Antibody mutations and predicted binding to an MmcQ/YjbR family protein

The target is a putative DNA-binding protein of the MmcQ/YjbR family from Actinomycetes.

Target sequence: MLSGEQLQQIARRTADSPPGVSNGRPFTQTLDVYKVTDKVFLIVTDDPDELVITVKAEPDHGSALRREHPTITRGRYPDKDHWVSVGAGSGIGEDLIEDLVEGSYQRVRDALPRKEQPDST

Starting antibody Fv, numbered sequentially along each chain: VH: EVQLVQSGAEVKKPGSSVKVSCKASGGNTSIKYLSWVRQAPGQGLEWMGGIFDNLGGINYAQKFQGRVTITADESTSTAYMELSSLRSEDTAVYYCARAADEDNAVLLESWGQGTLVTVSS VL: NFMLTQPHSVSESPGKTVTISCTRSSGSIRKAYVYWYQQRPGSAPTTVIYRNSNRPSGVPDRFSGSIDSSSNSASLTISGLKTEDEADYYCQSFDYRTFRLVFGGGTKLTVL

Here is the predicted structure of the unmutated complex.
């Protein structure tokens, strides 16, 4: 079972792989925010009491994840229906984290105007 | 010198509404991170609400929830704040203020000139 | 949300040093950045410290900011006070769980 730190390391590594990604801490030193172009797709929360990641997910998919995994909750921020927060827990493995981060990236990228999408070379 | 230009002073009767505009002009016209802050005579700064791009959306101070509406028109780089059910206690200078860049999203670096709203019976 | 408490007023003589405190009511002061604004009469606020201790271009180095975890507070320190430093000073922070800005109540600095 992955620790919260290991879960976050996998998320960061996955997030750095595709094109057009940047990260920073625009709101607070505890939130490492990953963007594709100018839009957020991953937040890594560096609070020792609360080692989670937050990713964008379709509402129906988010609901299914929350039903299956006790440590997956609604996003902690105002748009709760389109974001999920993921903490360490049973069934929270490397493949799931990679899939969630990659899916969030693709969803946010695909919502950008085509000219602004990193893969439109 | 001034990058944020607000609409002019207004005199309102109790029970009415006011809508203040804030236009970003000059080089950087982004309003992705913009707040409304008021100051009653002889009082301190009071945050009313703000815009926090695609993660935070539009959010309000609890005190103003239900009475304040913040909107933005990206095509004209103009933000609006509407305050309803006005009372004499709402007499204040209303400021818009925005972040300089996306890396400092909660720093209020640029301030409008302020809009005096007077609510008199 | 948490609250930020500042002294209502402080005063000191030209050339001396003043410190304005900003105490956070709940949660650690270290969980979010602290910002400091100066407001002269009749004017909009301007930034003097951002992200706890950084000065914007044009702000004199006699302005400094610090964090003290043991008192759960931030401080703005102004050394070599000048009469032009007479103003209201506000601290501000951010509640990342609710996406709300929080201002301190403000401190009136008088330079006698």
């Amino acid at each position: 079972m992955l620790s919260g730190e290991q879960l976050q390391q996998i998320a960061r590594r996955t997030a750095d792989s595709p094109p057009g990604v940047s990260n920073g801490r625009p709101f607070t030193q505890t939130l490492d925010v990953y963007k594709v172009t100018d839009k957020v797709f991953l937040i890594v929360t560096d609070d020792p009491d609360e080692l989670v990641i937050t990713v964008k997910a379709e509402p129906d998919h988010g609901s299914a994840l929350r039903r299956e995994h006790p440590t997956i909750t609604r996003g902690r921020y105002p748009d709760k229906d389109h974001w999920v927060s993921v903490g360490a827990g049973s069934g929270i493995g490397e493949d799931l984290i990679e899939d969630l981060v990659e899916g969030s990236y693709q969803r946010v990228r695909d919502a950008l105007p085509r000219k602004e999408q990193p893969d439109s070379t | 010198e001034v990058q944020l230009v607000q609409s002019g002073a207004e005199v309102k009767k109790p029970g009415s509404s006011v809508k203040v505009s804030c236009k970003a002009s000059g080089g950087n016209t982004s309003i992705k991170y913009l707040s409304w802050v008021r100051q009653a005579p002889g009082q301190g700064l009071e945050w009313m609400g703000g815009i926090f791009d695609n993660l935070g959306g539009i959010n309000y101070a609890q005190k103003f929830q239900g009475r304040v509406t913040i909107t933005a028109d990206e095509s004209t780089s103009t933000a609006y704040m509407e305050l309803s059910s006005l009372r004499s206690e709402d007499t204040a200078v209303y400021y818009c203020a925005r972040a300089a860049d996306e890396d400092n999203a909660v720093l209020l670096e640029s301030w409008g000139q302020g809009t005096l709203v007077t609510v008199s019976s | 949300n948490f609250m930020l408490t500042q002294p209502h007023s402080v005063s000191e003589s030209p050339g001396k040093t003043v410190t304005i405190s900003c105490t956070r009511s709940s949660g650690s002061i270290r969980k979010a950045y602290v910002y400091w604004y100066q407001q002269r009469p009749g004017s909009a606020p301007t930034t003097v410290i951002y992200r706890n201790s950084n000065r914007p271009s044009g702000v004199p180095d006699r302005f400094s900011g610090s964090i003290d975890s043991s008192s759960n507070s931030a401080s703005l320190t102004i050394s070599g006070l000048k009469t032009e430093d007479e103003a209201d000073y506000y601290c501000q922070s951010f509640d990342y769980r609710t996406f709300r800005l929080v201002f301190g109540g403000g401190t009136k600095l008088t330079v006698l």

All structures and binding outcomes here are computed predictions, not measurements.

With the starting design as the reference, what does light-chain N52G in CDR-L2 do?

Result: Predicted affinity is about the same, and the reference stays. Asn52 only grazes target Gln29, so little seems to be sacrificed when glycine makes no steady contact. Light-chain Tyr33 gains a hydrogen bond to the backbone of target Arg25.

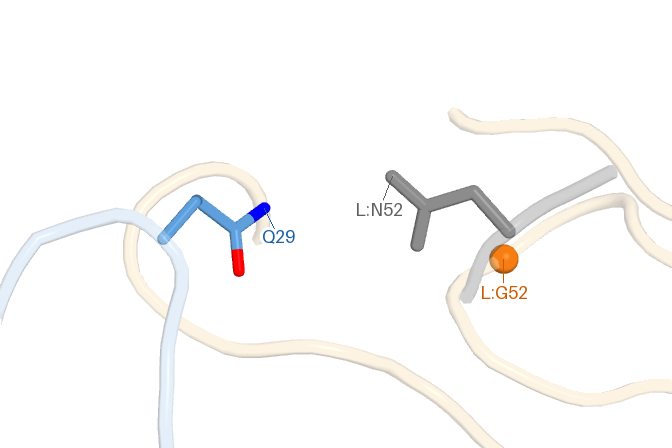
Light-chain N52G near target Gln29, with the old side chain gray, the new one orange and target residues blue. Each close-up shows one of several predicted models, with close polar atoms joined by dashes; the text goes by what most predictions agree on, which may be fewer bonds.

How does light-chain A32G in CDR-L1 compare?

Result: This mutant is predicted to bind better and becomes the reference. Alanine and glycine both just brush target Thr28 and Gln29. The bond from light-chain Tyr33 to target Arg25 appears again, but it brought no benefit in the previous mutant, so the contacts leave the gain unexplained.

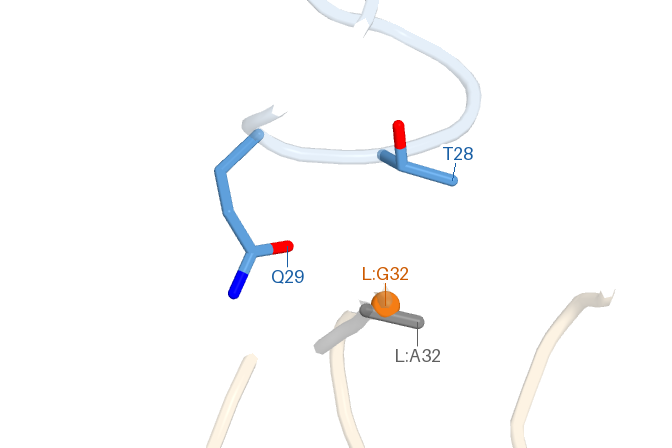
Light-chain A32G beside target Thr28 and Gln29.

What if that position takes a negative charge, through light-chain G32D?

Result: Predicted binding is essentially unchanged, and glycine stays. Asp32 hydrogen-bonds to target Thr28, as does the backbone of light-chain Lys31, while light-chain Phe94 loses its contact there. Since aspartate does as well as glycine, small size alone is unlikely to explain glycine's advantage over alanine.

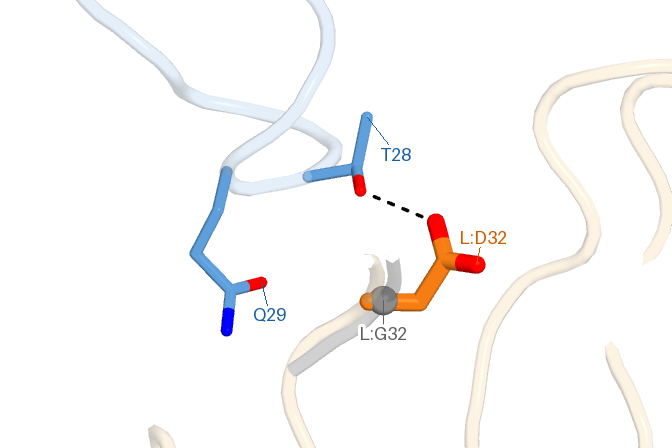
Light-chain G32D beside target Thr28 and Gln29.

Next door in CDR-L1, what follows from light-chain K31T?

Result: The mutant is predicted to bind about as well and is not kept. Lys31 forms salt bridges with target Asp47 and Asp49, whereas Thr31 offers a backbone hydrogen bond to target Thr30. The bridges may be worth little overall, as is common when charges must give up water to pair.

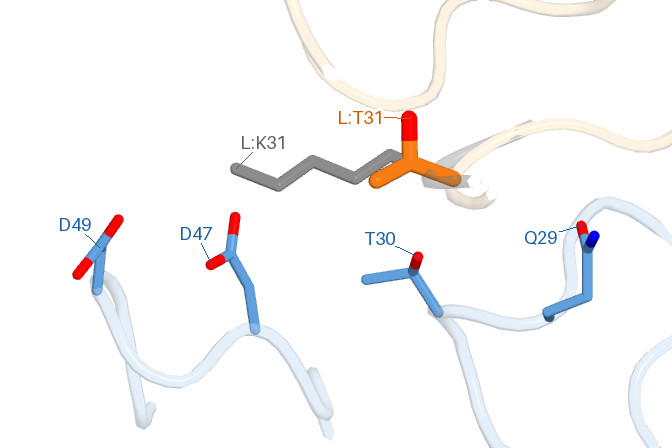
Light-chain K31T with target Gln29, Thr30, Asp47 and Asp49.

How does light-chain R51Y in CDR-L2 fare?

Result: It is predicted to diminish binding, so arginine stays. Arg51 hydrogen-bonds to the backbone of target Arg25, while tyrosine finds no stable partner. Light-chain Tyr33 also loses its bond to that backbone. Arginine's long, flexible side chain probably delivers a donor where a rigid ring cannot.

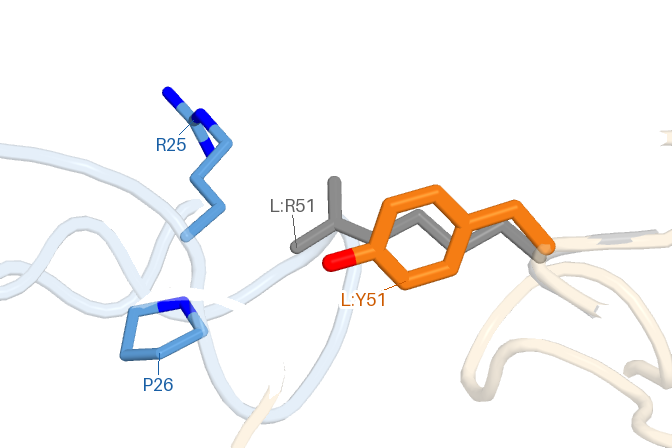
Light-chain R51Y near target Arg25 and Pro26.

What happens when heavy-chain N59L in CDR-H2 accompanies light-chain R97E in CDR-L3?

Result: Predicted affinity holds level, and neither mutation is kept. Leucine, like asparagine, rests against target Pro78. The charge reversal removes salt bridges to target Asp47 and Glu50, but also takes a positive charge away from target Arg76. These effects may offset each other.

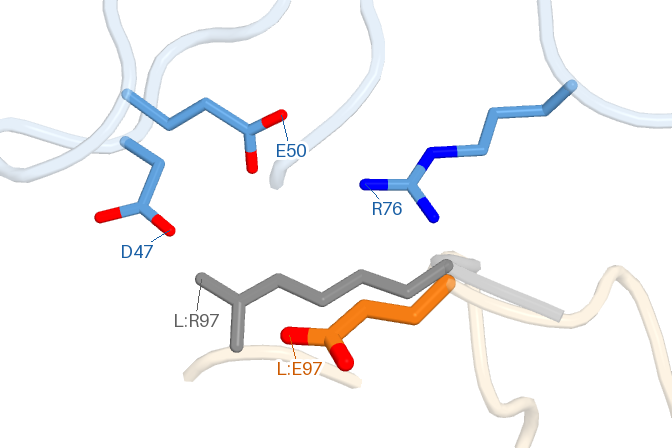
Light-chain R97E among target Asp47, Glu50 and Arg76.

In CDR-H3, what is the effect of heavy-chain E102D with D103T?

Result: The pair is predicted to be neutral, and the reference stands. The shorter Asp102 preserves the salt bridge to target Lys35 and avoids the like charge of target Asp38, without evident benefit. Position 103 only skims target Arg25 and Pro26 with either residue.

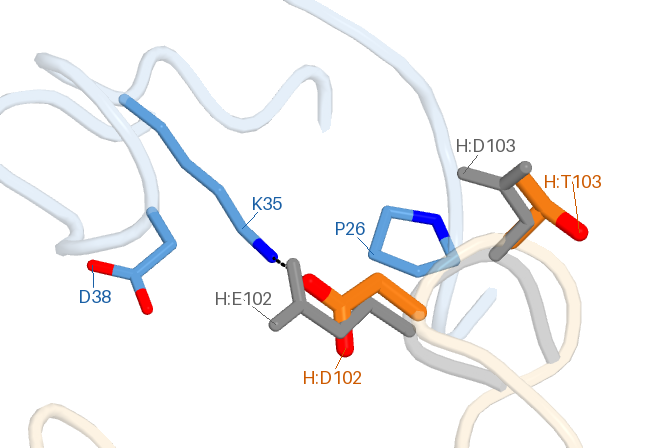
Heavy-chain E102D and D103T with target Pro26, Lys35 and Asp38.

How does CDR-L3 respond to light-chain Y96H plus R97Y?

Result: Predicted binding is similar, so both are set aside. Tyr96 lies against target Leu31 and Thr45 and hydrogen-bonds to Asp47; histidine contacts target Thr28 and Leu31. Tyr97 trades arginine's salt bridges for a hydrogen bond to target Glu50 and packing against Arg76. The new contacts plausibly compensate for the old.

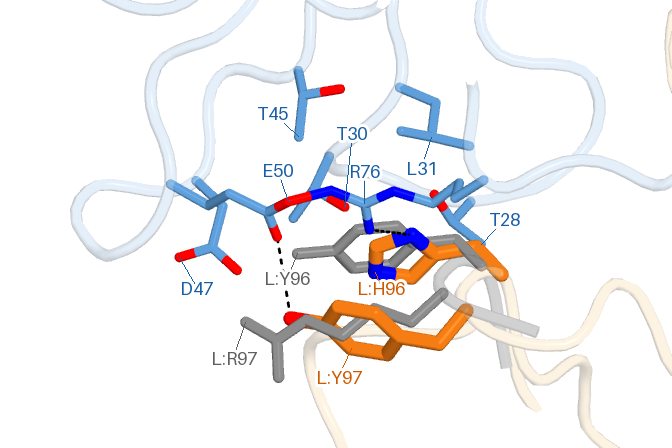
Light-chain Y96H and R97Y with target Thr28, Leu31, Thr45, Asp47, Glu50 and Arg76.

What comes of heavy-chain N28D in CDR-H1 together with D101S in CDR-H3?

Result: Predicted affinity is higher, and both mutations enter the reference. Neither position holds a steady target contact before or after, and the only addition is a backbone hydrogen bond from light-chain Lys31 to target Thr28. An indirect effect on loop shape or charge distribution is possible, but neither mutation can be credited alone.

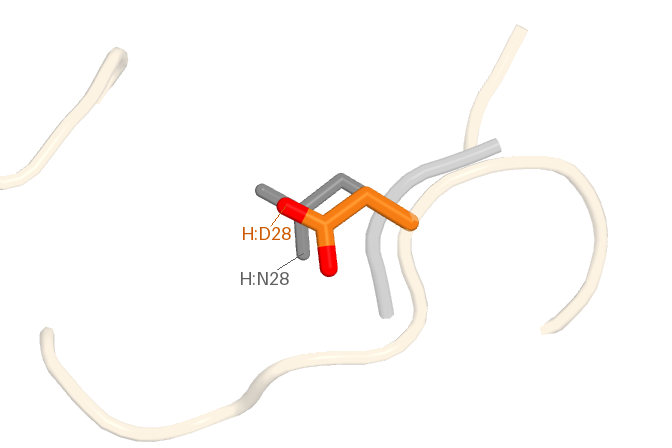
Heavy-chain N28D, with no target residue close enough to draw.

On this background, what does heavy-chain E102D do when paired with D103E?

Result: Binding is predicted to stay about the same, and the pair is dropped. Asp102 again maintains the salt bridge to target Lys35, while position 103 remains at the fringe near target Pro26. Either acid appears able to reach the lysine from position 102.

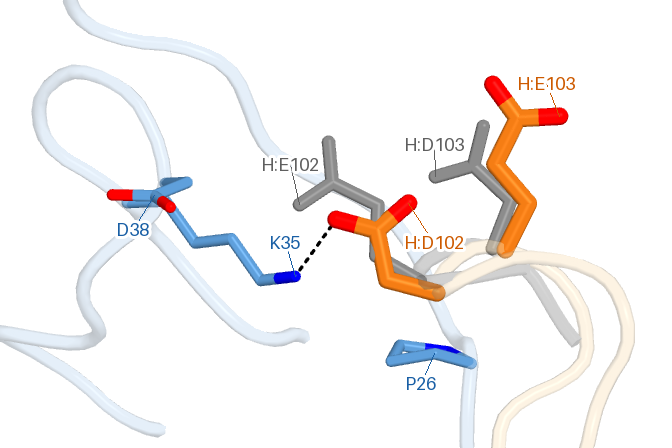
Heavy-chain E102D and D103E with target Pro26, Lys35 and Asp38.

What about heavy-chain Y33W in CDR-H1 combined with light-chain F99M in CDR-L3?

Result: This mutant is predicted to bind worse and is discarded. Tryptophan loses tyrosine's faint contact with target Asp38, while methionine still meets target Phe27 and Tyr77. Elsewhere, heavy-chain Leu55 parts from target Tyr77 and Trp83, and heavy-chain Asn59 from target Pro78. Disturbed CDR-H2 packing may be the cause, though either mutation could be responsible.

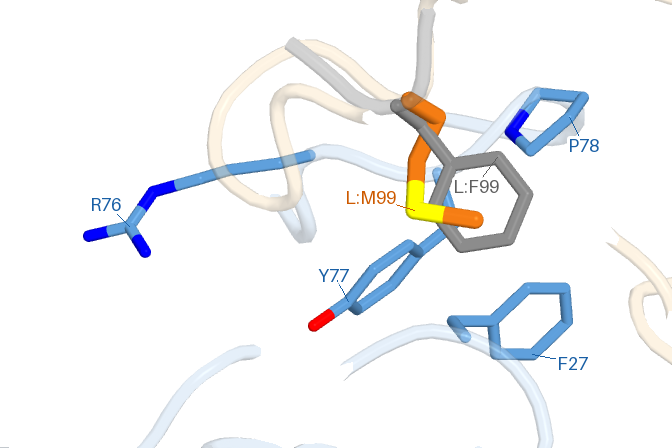
Light-chain F99M with target Phe27, Arg76, Tyr77 and Pro78.

How does light-chain F94L in CDR-L3 affect the complex?

Result: It is predicted to boost binding and is carried forward. Phenylalanine contacts target Phe27, whereas leucine fits against both Phe27 and Thr28. Heavy-chain Phe52 and Leu55 take over from Asn59 against target Pro78, although Leu55 leaves target Tyr77. The smaller, branched side chain may let these nonpolar surfaces settle together more closely.

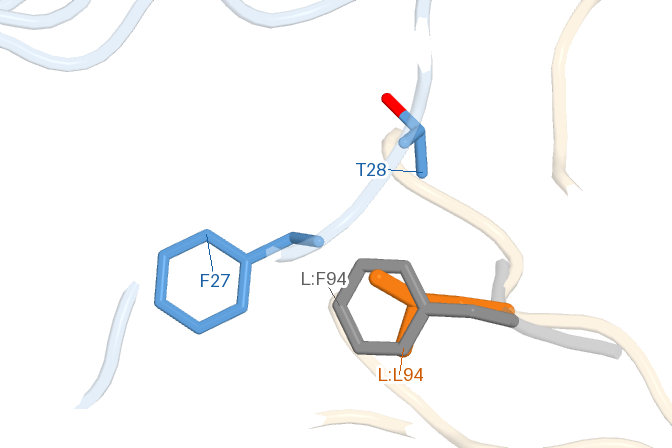
Light-chain F94L beside target Phe27 and Thr28.

What do heavy-chain G56L in CDR-H2 and D103I in CDR-H3 do together?

Result: Predicted affinity is far lower, and the reference is retained. Gly56 scarcely reaches target Asp79, while leucine presses against target Phe27 and Tyr77. However, heavy-chain Asp53 loses its salt bridge and backbone hydrogen bond to target Lys39, and heavy-chain Phe52 leaves target Pro78. Isoleucine also removes the salt bridge that Asp103 makes with target Lys35 in this reference. Added bulk may displace CDR-H2, and the lost charge may contribute, but the effects cannot be separated.

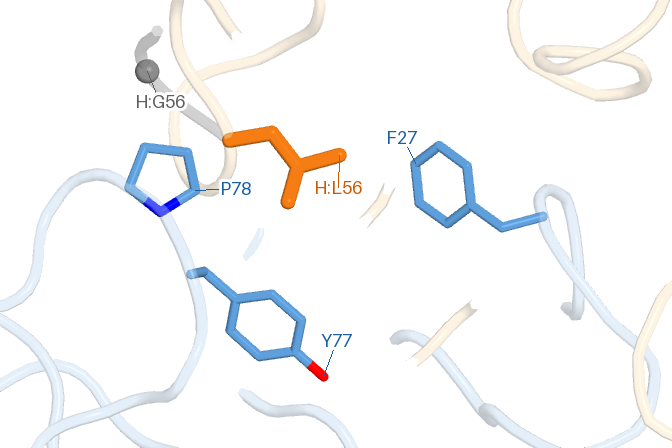
Heavy-chain G56L with target Phe27, Tyr77 and Pro78, the old binder overlaid on the new pose.

What does heavy-chain N59I in CDR-H2 do on its own?

Result: The mutation is predicted to diminish binding and is not adopted. Isoleucine makes fuller contact with target Pro78, but heavy-chain Phe52 and light-chain Phe99 lose theirs, and heavy-chain Leu55 separates from target Trp83. It may crowd out its neighbors. Leucine here was tolerated in an earlier double mutant, so hydrophobicity alone is a doubtful explanation.

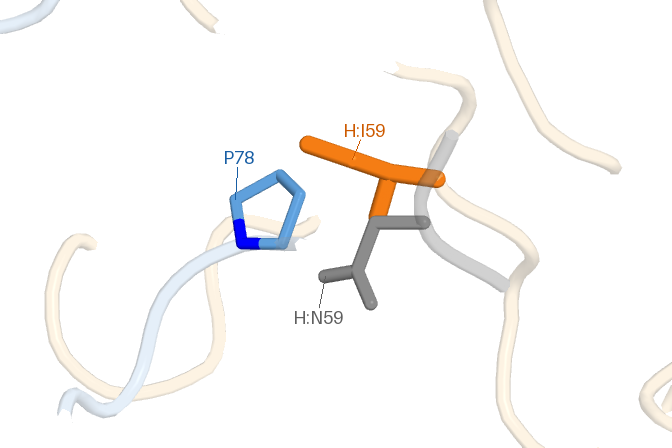
Heavy-chain N59I beside target Pro78.

Back in CDR-H1, how does heavy-chain Y33I compare?

Result: The mutant is predicted to bind better and becomes the reference. Neither tyrosine nor isoleucine engages the target steadily here. Heavy-chain Asn59 regains packing with target Pro78, heavy-chain Asn54 loses packing with target Val40, and heavy-chain Glu102 approaches the like charge of target Asp38. These mixed shifts do not explain the gain.

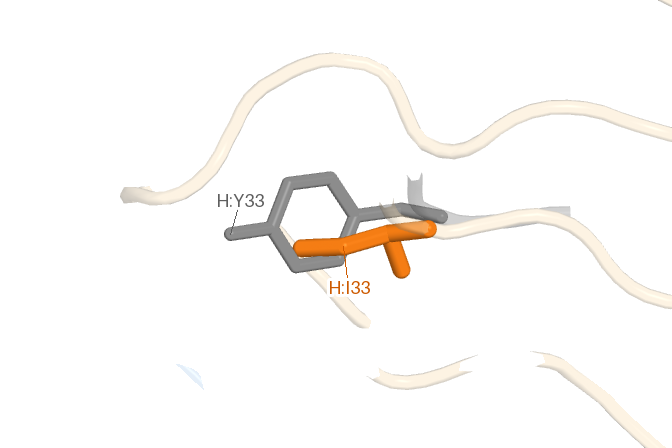
Heavy-chain Y33I, with no target residue close enough to draw.

What is the outcome of heavy-chain G57S in CDR-H2?

Result: Predicted affinity is lower, so glycine stays. Gly57 lightly touches target Pro78 and Asp79, and serine only Asp79. Heavy-chain Phe52 shifts from target Pro78 to Phe27, while heavy-chain Leu55 loses its contact with target Pro78 and its backbone hydrogen bond to Lys56. Glycine may permit a loop shape that serine disfavors.

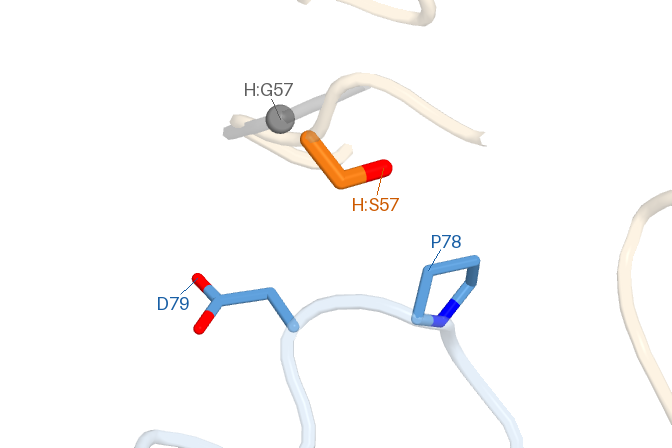
Heavy-chain G57S near target Pro78 and Asp79.

The best design in the series carries light-chain A32G and F94L with heavy-chain N28D, Y33I and D101S. It is predicted to bind far better than the starting design, and its interface is modeled with confidence.

Final sequence: VH: EVQLVQSGAEVKKPGSSVKVSCKASGGDTSIKILSWVRQAPGQGLEWMGGIFDNLGGINYAQKFQGRVTITADESTSTAYMELSSLRSEDTAVYYCARAASEDNAVLLESWGQGTLVTVSS VL: NFMLTQPHSVSESPGKTVTISCTRSSGSIRKGYVYWYQQRPGSAPTTVIYRNSNRPSGVPDRFSGSIDSSSNSASLTISGLKTEDEADYYCQSLDYRTFRLVFGGGTKLTVL

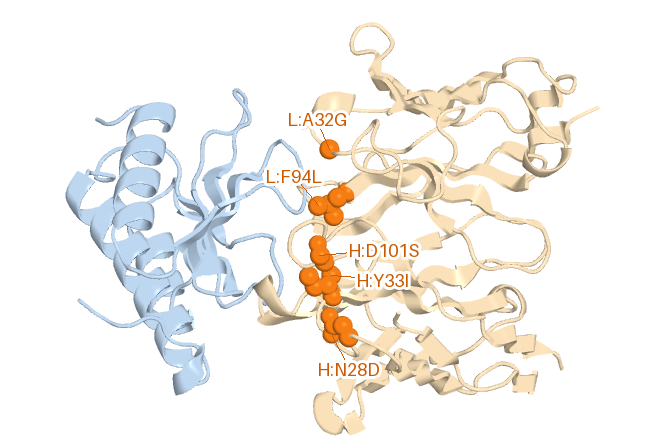
The whole final complex, with the target pale blue, the binder pale orange and side chains that differ from the start as orange spheres.

The predictions favor a binder that covers target Phe27 and Pro78 with nonpolar side chains. Heavy-chain Leu55 and light-chain Phe99 reach both. Heavy-chain Ala105 and Val106 and light-chain Tyr33 and Leu94 surround the phenylalanine, while heavy-chain Phe52 meets the proline. Leucine is preferred to phenylalanine at light-chain 94, isoleucine to tyrosine at heavy-chain 33, and glycine to alanine at light-chain 32. Heavy-chain Asp28 and Ser101 are favored as a pair.

Around that core, the models favor light-chain Arg51 as a hydrogen-bond donor to the backbone of target Arg25. They also place acids at heavy-chain 53 and in CDR-H3 opposite target Lys39 and Lys35, and heavy-chain Lys32 opposite target Asp38. The salt bridges from light-chain 31 and 97 appear replaceable.

The predictions argue against tyrosine at light-chain 51, serine at heavy-chain 57 and isoleucine at heavy-chain 59. They also disfavor heavy-chain Y33W with light-chain F99M and, most strongly, heavy-chain G56L with D103I. Keeping the CDR-H2 glycines at 56 and 57 looks prudent, since a new contact in that loop can come at the expense of its neighbors.